# A minibinder against a Bacillales DUF2507 domain-containing protein

Target sequence: MKVTDQLSALLPTASIAYAERMNMPYLGYHLLRETLTQTLLGESESPILYWVGKNMGRKIPIQSANGIILPFIRLGLGQLDLLKESEQHLHYSLSHTIYPYMSQERLSRTLSLECGVIAGAIEEWQGKETLVQMELGQKGSVQIHVSF

Starting binder, 93 residues: NDKEEEIQVKILLKILLQFVDDNGFDIDVILFLLKILKYLLQNALKDMEKDGDKNDEEKKEFIARLKRVIKILKRLEEELEEERKRRKRRRRQ

The two are predicted to dock like this:
Amino acid sequence: MKVTDQLSALLPTASIAYAERMNMPYLGYHLLRETLTQTLLGESESPILYWVGKNMGRKIPIQSANGIILPFIRLGLGQLDLLKESEQHLHYSLSHTIYPYMSQERLSRTLSLECGVIAGAIEEWQGKETLVQMELGQKGSVQIHVSF
Amino acid sequence: NDKEEEIQVKILLKILLQFVDDNGFDIDVILFLLKILKYLLQNALKDMEKDGDKNDEEKKEFIARLKRVIKILKRLEEELEEERKRRKRRRRQ
Repeated sequence: MKVTDQLSALLPTASIAYAERMNMPYLGYHLLRETLTQTLLGESESPILYWVGKNMGRKIPIQSANGIILPFIRLGLGQLDLLKESEQHLHYSLSHTIYPYMSQERLSRTLSLECGVIAGAIEEWQGKETLVQMELGQKGSVQIHVSF
Repeated sequence: NDKEEEIQVKILLKILLQFVDDNGFDIDVILFLLKILKYLLQNALKDMEKDGDKNDEEKKEFIARLKRVIKILKRLEEELEEERKRRKRRRRQ
């Protein structure tokens, strides 16, 4: 069976190849997500990140609720674990080593990107308007609830 | 606010170069990440402008903010490209 690269509609092929050779340092994630985007987006951070994420997610074809897990790892967005799947609801746990070191306020703003990516991918897969809600707990716990 | 944008570029450039210097990190990685971020934002902006028949004041504000961010990223990329060239010239000498 041929393997099709899930990211080819999102990013140029050369960019994917280069990114996967590159050893992204932990601090580079922090500079992009905490410093650069917060500084540049200001009060509009959450809604713009959510919209950008939906644009990205629509370009990541999936065929199941689990189909977004590998793209998340490859894009450095963290590890999703599918905890529950029902006819109109998905429940994921999202983890990343940096989350315990971030405030809930920062997580709620910056993780709008991840929520958008999930929403876009699920909407494209299911063909239904999708609502994604984030539940933040202590010590960087992140739960994602998807309704469609 | 061209002056505020240039102040932001100078601040961000200083932070990024300090990060490179402190960690022995190649500028090429920072440049790649900025180019990817810019590419994704440009695609999102293009899609927002296509869906523009709807007269939404909030959407117009998001578009304006995205355009400003992309402008700053282009300026930041230019400064980093120039610095990368300077560092490569020093290594050859």

The site on this DUF2507 domain-containing protein was largely helical and nonpolar. In the starting design, binder helix 1 lay along target Leu31, Leu36 and Leu40. Helix 2 ran from target Tyr18 and Met22 to Trp51, Val52 and Asn55, and helix 3 covered target Leu40, Pro47 and Ile48. All structures and binding effects described here were computed, and none was measured at the bench.

Each design was built on the current lead, the best design up to that point, and compared with it. Swaps always refer to binder residues.

## Contacts across the three helices

In the presence of Ile36Lys + Leu41Met, predicted binding was greatly diminished, and the starting design remained the lead. Binder Ile36 had rested against target Leu11, and binder Leu41 against target Val52. After the swaps the complex could not be modelled with confidence. A charge beside a leucine was a plausible cause, though neither swap was tried alone.

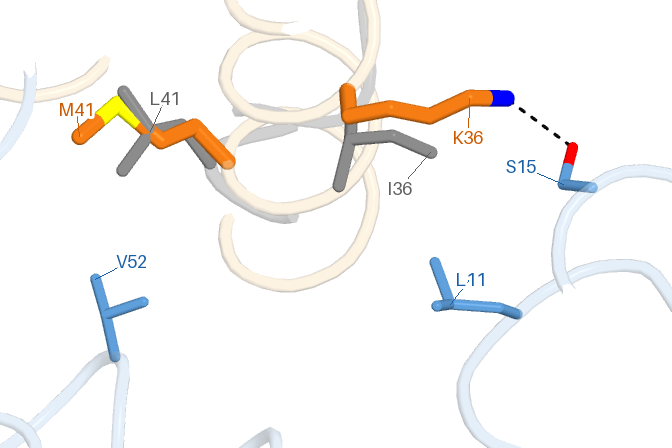
Ile36Lys + Leu41Met near target Leu11, Ser15 and Val52, with old side chains in gray, new ones in orange and target residues in blue. Only one of the repeated predictions is pictured each time, with dashes for its possible hydrogen bonds; a bond that most other predictions lack is treated as absent in the text.

Asn23Phe + Phe62Met was a large predicted improvement and became the current lead. On helix 1, Asn23 had only grazed target Leu27, whereas the phenyl ring settled against it. On helix 3, Met62 kept the old contacts with target Pro47 and Ile48. Binder Asp47 also gained a salt bridge to target Arg58. Added nonpolar contact and a more flexible side chain may both have helped.

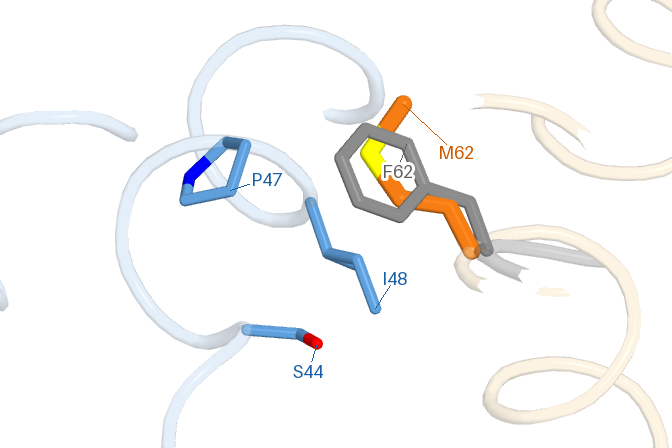
Phe62Met beside target Ser44, Pro47 and Ile48.

With Leu16Asn + Phe19Met + Leu40Val, the binder was expected to bind much less readily, and the swaps were dropped. Binder Leu16 and Phe19 had both touched target Leu31, but neither replacement held a steady contact. Binder Val40 still reached target Met56. Helix 1 had probably lost nonpolar surface that it relied on.

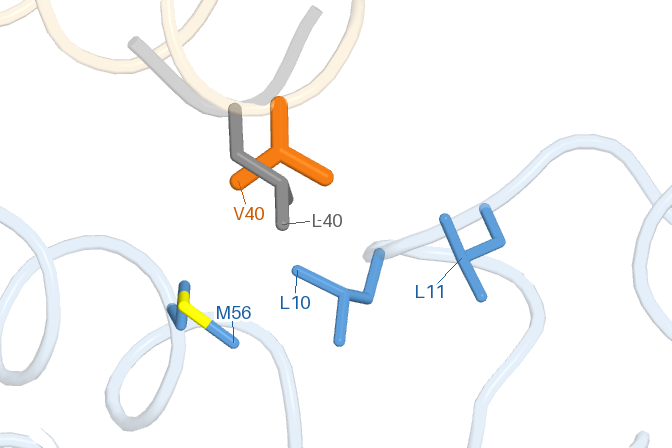
Leu40Val beside target Leu10, Leu11 and Met56.

Under Leu16Arg + Phe32Leu + Asn43His, modelled binding fell sharply, so the lead stood. Binder Arg16 traded target Leu31 for Leu32 and Leu36, with hydrogen bonds to target Thr35 and the Leu32 backbone. Binder Leu32 no longer reached target Ser15 as the ring had, and His43 stayed as marginal as Asn43. The new hydrogen bonds may not have repaid the cost of putting a charge among leucines.

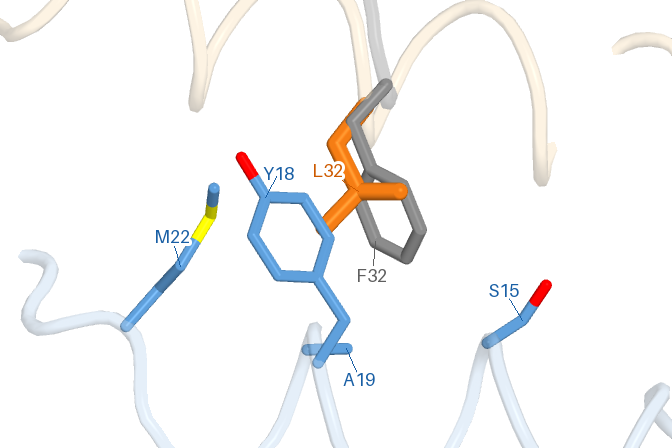
Phe32Leu beside target Ser15, Tyr18, Ala19 and Met22.

Gln8Ala + Leu33Trp + Leu41Ile was a predicted impairment and was not kept. Binder Trp33 extended the leucine's contact with target Met24 to Ala19 and Met22. Ala8 lost the glutamine's faint contact with target Thr39 and Leu40, and Ile41 lost a similarly faint one with target Val52. Binder Leu34 and Leu37 also came away from the target, so the bulky indole may have gained its contacts at its neighbours' expense.

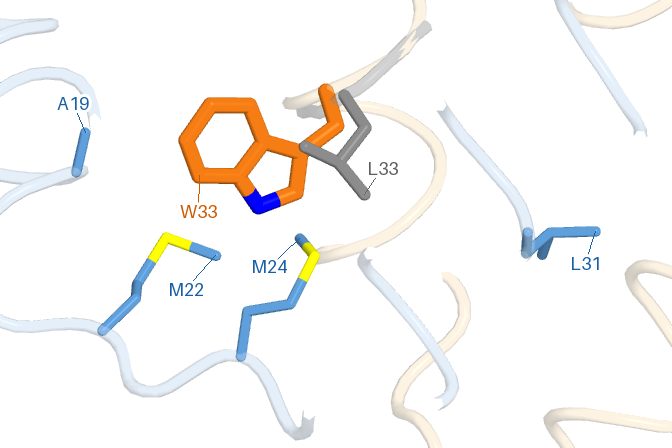
Leu33Trp beside target Ala19, Met22, Met24 and Leu31.

## The loop and helix 1

Carrying Phe25Met, the binder was predicted to bind more readily, and this design became the current lead. In the loop after helix 1, the ring had touched target Pro25, Leu27, Gly28 and Leu31, while methionine kept only Leu31. As a lone swap it could take the credit, but the contacts did not explain the gain.

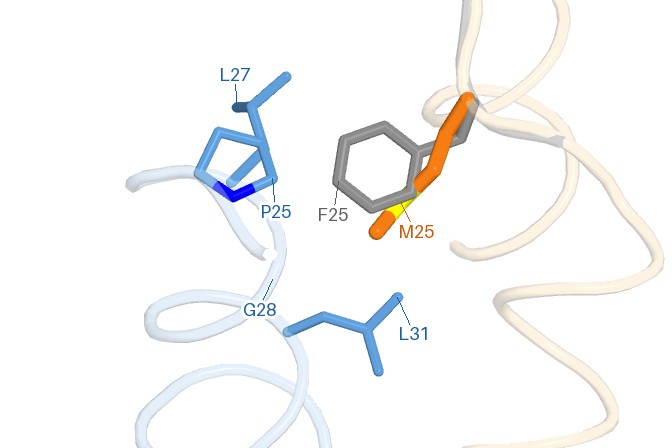
Phe25Met beside target Pro25, Leu27, Gly28 and Leu31.

In the presence of Gln8Met, predicted binding appeared unaffected, and Gln8 was retained. Methionine made a firmer contact with target Thr39, where glutamine had only skimmed Thr39 and Leu40. Extra nonpolar contact at this edge seemed to be worth little.

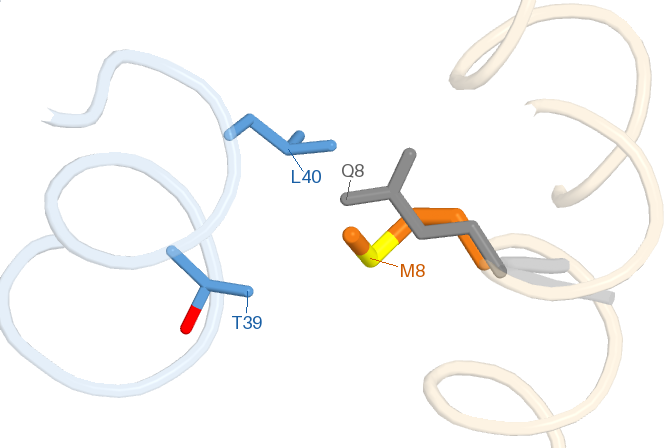
Gln8Met beside target Thr39 and Leu40.

## Helix 3 and the neighbouring helices

For Lys59Leu + Val69Ser + Ile72Val, the model indicated an improvement, and all three swaps entered the lead. Binder Leu59 lay against target Trp51, which the lysine had hardly reached. Ser69 gave up the valine's contact with target Leu41 but hydrogen-bonded to the backbone of target Leu40, a residue that Val72 continued to touch. Covering the indole and satisfying a backbone group were both plausible contributions.

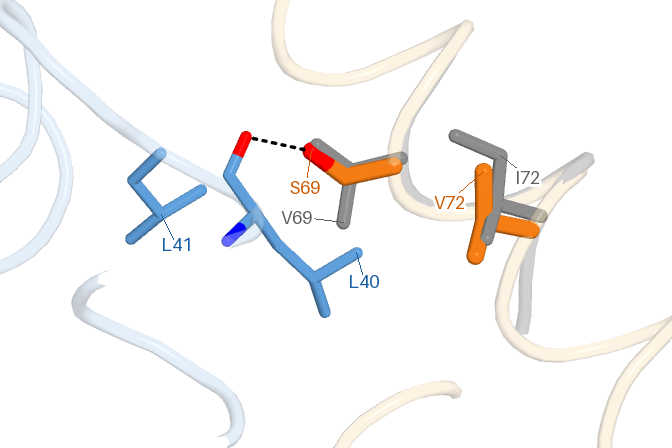
Val69Ser + Ile72Val beside target Leu40 and Leu41.

Given Gln8Trp + Tyr39Phe + Leu66Phe, the binder was expected to bind far less readily, and the lead was unchanged. Trp8 lost the hydrogen bond that Gln8 had by then formed with the backbone of target Thr39. Binder Phe39 kept the tyrosine's contacts with target Leu11 and Pro12. Phe66 pressed against target Ile48 and Val52, more contact than the leucine had made, but binder Met48 lost target Ile48. Crowding there, or the missing hydrogen bond, may have been responsible.

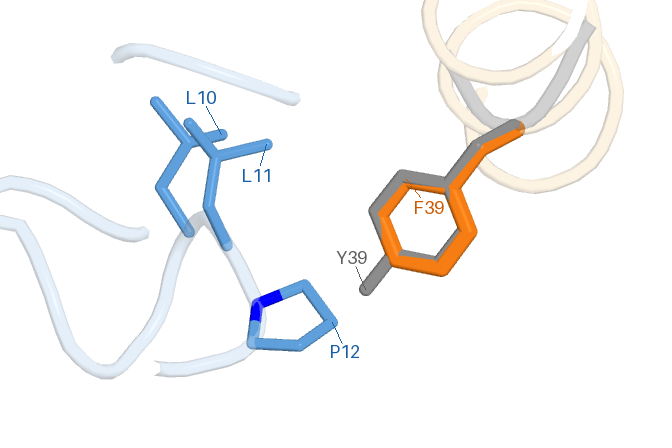
Tyr39Phe beside target Leu10, Leu11 and Pro12.

## Helix 2 and its flanks

With Phe19Ala + Leu33Ile + Leu37His, computed binding was diminished, and the swaps were set aside. Binder Ala19 lost the ring's contacts with target Leu27 and Leu31. Ile33 kept target Met24 but not Leu32, and His37 kept target Leu36 but not Thr37. Thinner coverage of the target's leucines was the likely cost.

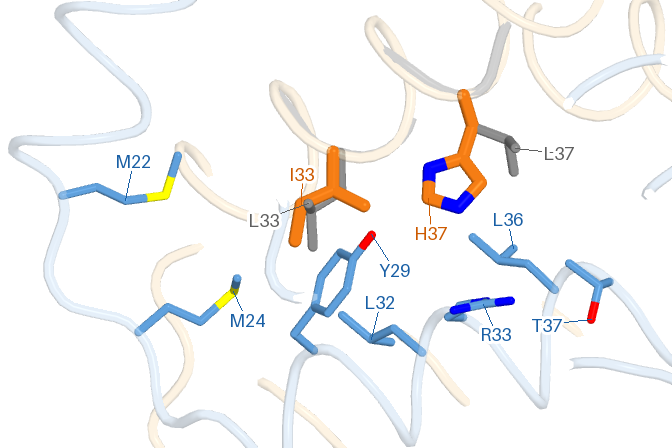
Leu33Ile + Leu37His among target Met24, Leu32, Leu36 and Thr37.

Leu37Trp + Leu41Phe + Arg65Thr came out as a predicted improvement and became the current lead. Binder Trp37 kept target Leu36 and Thr37 and added Arg33. Phe41 met target Leu41 and Val52, where the leucine had only brushed Val52. Thr65 lost the arginine's hydrogen bond to the target Leu40 backbone but stayed against target Leu41 and Ile48. The two rings probably filled space that the leucines had left open, although binder Leu16 and Phe23 lost their contacts with target Leu31 and Leu27, respectively.

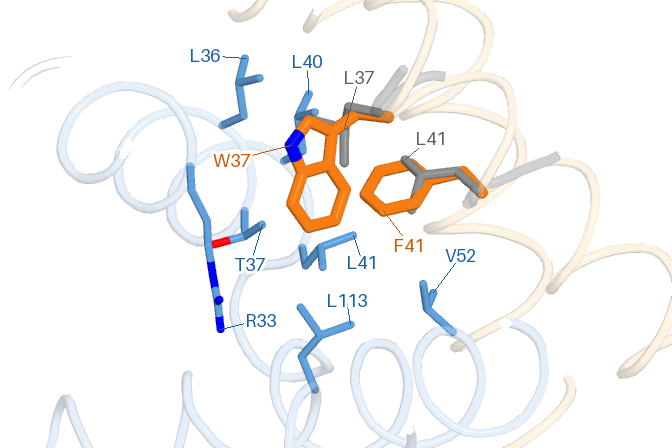
Leu37Trp + Leu41Phe among target Arg33, Leu36, Thr37, Leu41 and Val52.

After Leu12Phe + Asp47Glu + Met62Val, the binder was modelled as binding much less readily, and none of the swaps was kept. Binder Phe12 still touched target Thr35, Leu36 and Thr39 but lost Leu40. Glu47 preserved the hydrogen bond to target Asn55 and the salt bridge to Arg58, yet left target Trp51, as did the shorter Val62. The result suggested that those polar links could not compensate for poorer nonpolar fit.

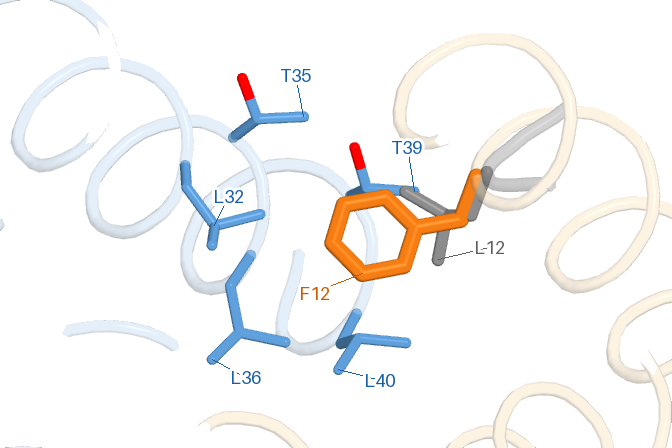
Leu12Phe beside target Leu32, Thr35, Leu36, Thr39 and Leu40.

In the presence of Phe19Pro + Leu66Glu + Ser69Asp, predicted binding was greatly diminished, leaving the lead in place. Binder Pro19 kept target Leu31 but lost Leu32, and proline tends to distort helices. Glu66 put a carboxylate where leucine had met target Ile48. Asp69 stayed against target Leu40 without the serine's backbone hydrogen bond, which a carboxylate cannot donate. Any of these could have hurt.

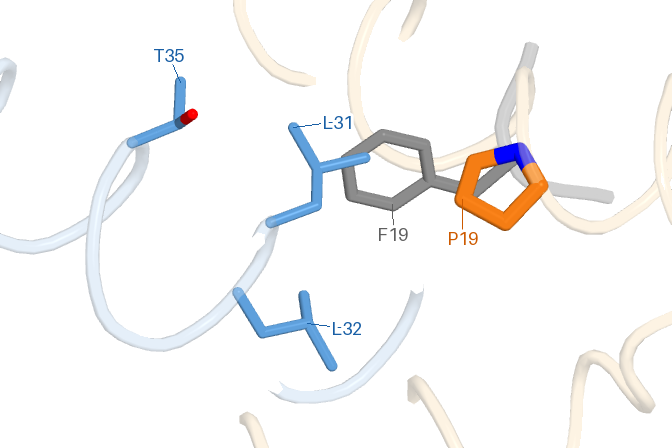
Phe19Pro beside target Leu31, Leu32 and Thr35.

Val29Met + Asn43Tyr + Met48Phe was a computed impairment and was dropped. Binder Met29 added target Asn23 to the valine's Met22 and Met24, and Tyr43 firmed up a marginal contact with target Lys59. Phe48 kept target Trp51 but lost Ile48, while binder Met62 lost target Trp51. Gains at the edges apparently did not offset the disturbance around the indole.

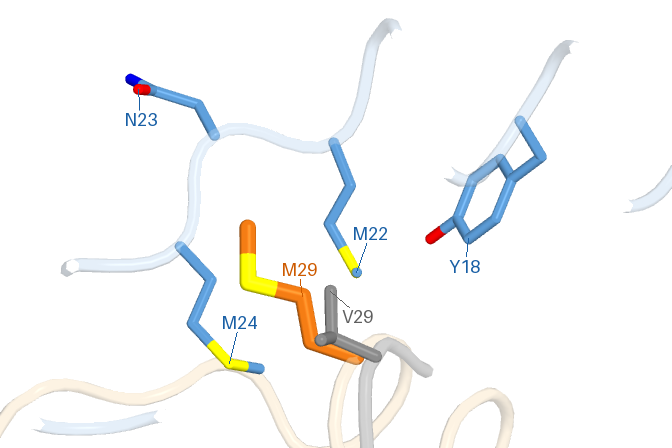
Val29Met beside target Tyr18, Met22, Asn23 and Met24.

With Val29Ala + Leu34Ile + Leu66Arg, the binder was predicted to bind far less readily, and the lead again stood. Binder Ala29 kept target Met22 but fell short of Met24, while Ile34 touched target Leu36 as before. Arg66 exchanged the leucine's contact with target Ile48 for glancing ones with Ile48, Trp51 and Val52. As with glutamate, a charge probably suited this nonpolar patch poorly.

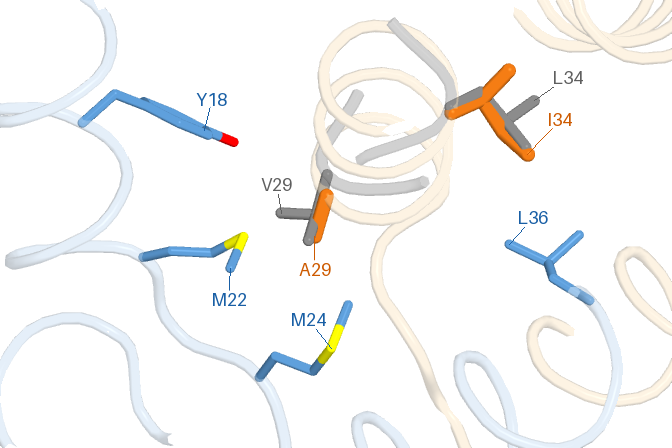
Val29Ala + Leu34Ile beside target Tyr18, Met22, Met24 and Leu36.

Under Met25Tyr + Phe32Trp + Leu33Val, modelled binding appeared unaffected, so the swaps were not adopted. Binder Tyr25 traded target Met24 for Leu32 and hydrogen-bonded to the backbone of target Gly28. Trp32 covered the same target residues as the phenylalanine: Ser15, Tyr18, Ala19 and Met22. Val33 lost target Met24 but kept Tyr29 and Leu32. Small gains and losses may have cancelled.

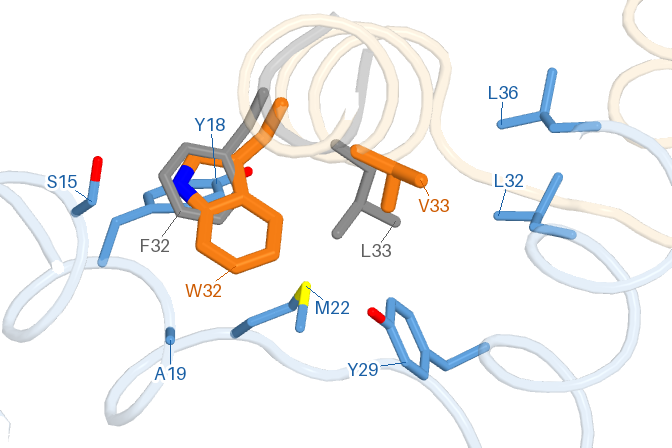
Phe32Trp + Leu33Val among target Ser15, Tyr18, Ala19, Met22, Tyr29 and Leu32.

Phe41Ile + Arg68Lys was a predicted impairment and was not kept. Binder Ile41 lost the ring's contacts with target Leu41 and Val52, and Lys68 lost the arginine's hydrogen bond to the target Leu40 backbone. Neither held any steady contact. This supported a role for the ring at position 41, though the two losses could not be separated.

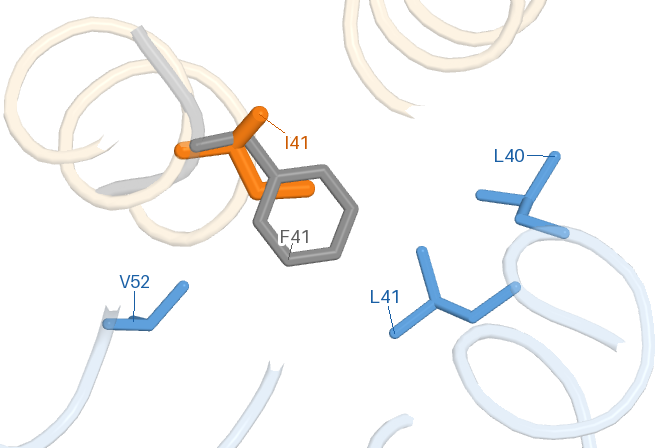
Phe41Ile beside target Leu40, Leu41 and Val52.

## The resulting interface

The best design overall was the lead established by Leu37Trp + Leu41Phe + Arg65Thr, which also carried Asn23Phe + Phe25Met + Lys59Leu + Phe62Met + Val69Ser + Ile72Val. It was predicted to bind far better than the starting design, with a confidently modelled interface.

Final sequence: NDKEEEIQVKILLKILLQFVDDFGMDIDVILFLLKIWKYLFQNALKDMEKDGDKNDEELKEMIATLKRSIKVLKRLEEELEEERKRRKRRRRQ

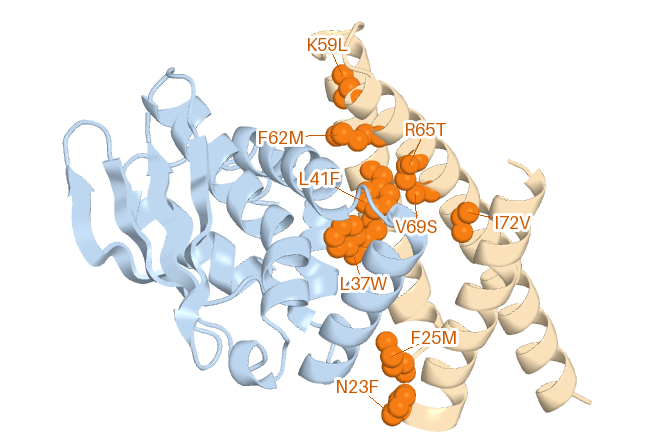
The final complex, with the target in pale blue, the binder in pale orange and side chains that differ from the start as orange spheres.

## What the predictions favored

The predictions favored broad, well-fitted nonpolar coverage, though most swaps came in groups and single-position preferences remained inferences. On helix 1, binder Leu12 and Phe19 covered the target helix from Leu31 to Leu40. In the loop, Met25 did better than phenylalanine. Helix 2 was best served by Val29 and an aromatic residue at 32 against the target's Tyr18 to Met24 stretch, Trp37 over target Arg33, Leu36 and Thr37, and Phe41 against target Leu41 and Val52. Around target Ile48 and Trp51, the favored binder residues were leucines and methionines: Met48, Leu59, Met62 and Leu66.

Polar groups were favored where they had a specific partner. Binder Asp47 paired with target Asn55 and Arg58, while Arg68 and Ser69 hydrogen-bonded to the backbone of target Leu40.

The models argued against charges at binder positions 16, 36, 66 and 69, giving up the ring at 19, and isoleucine at 41. Bulk that added contacts in one place while disturbing its neighbours was also best avoided.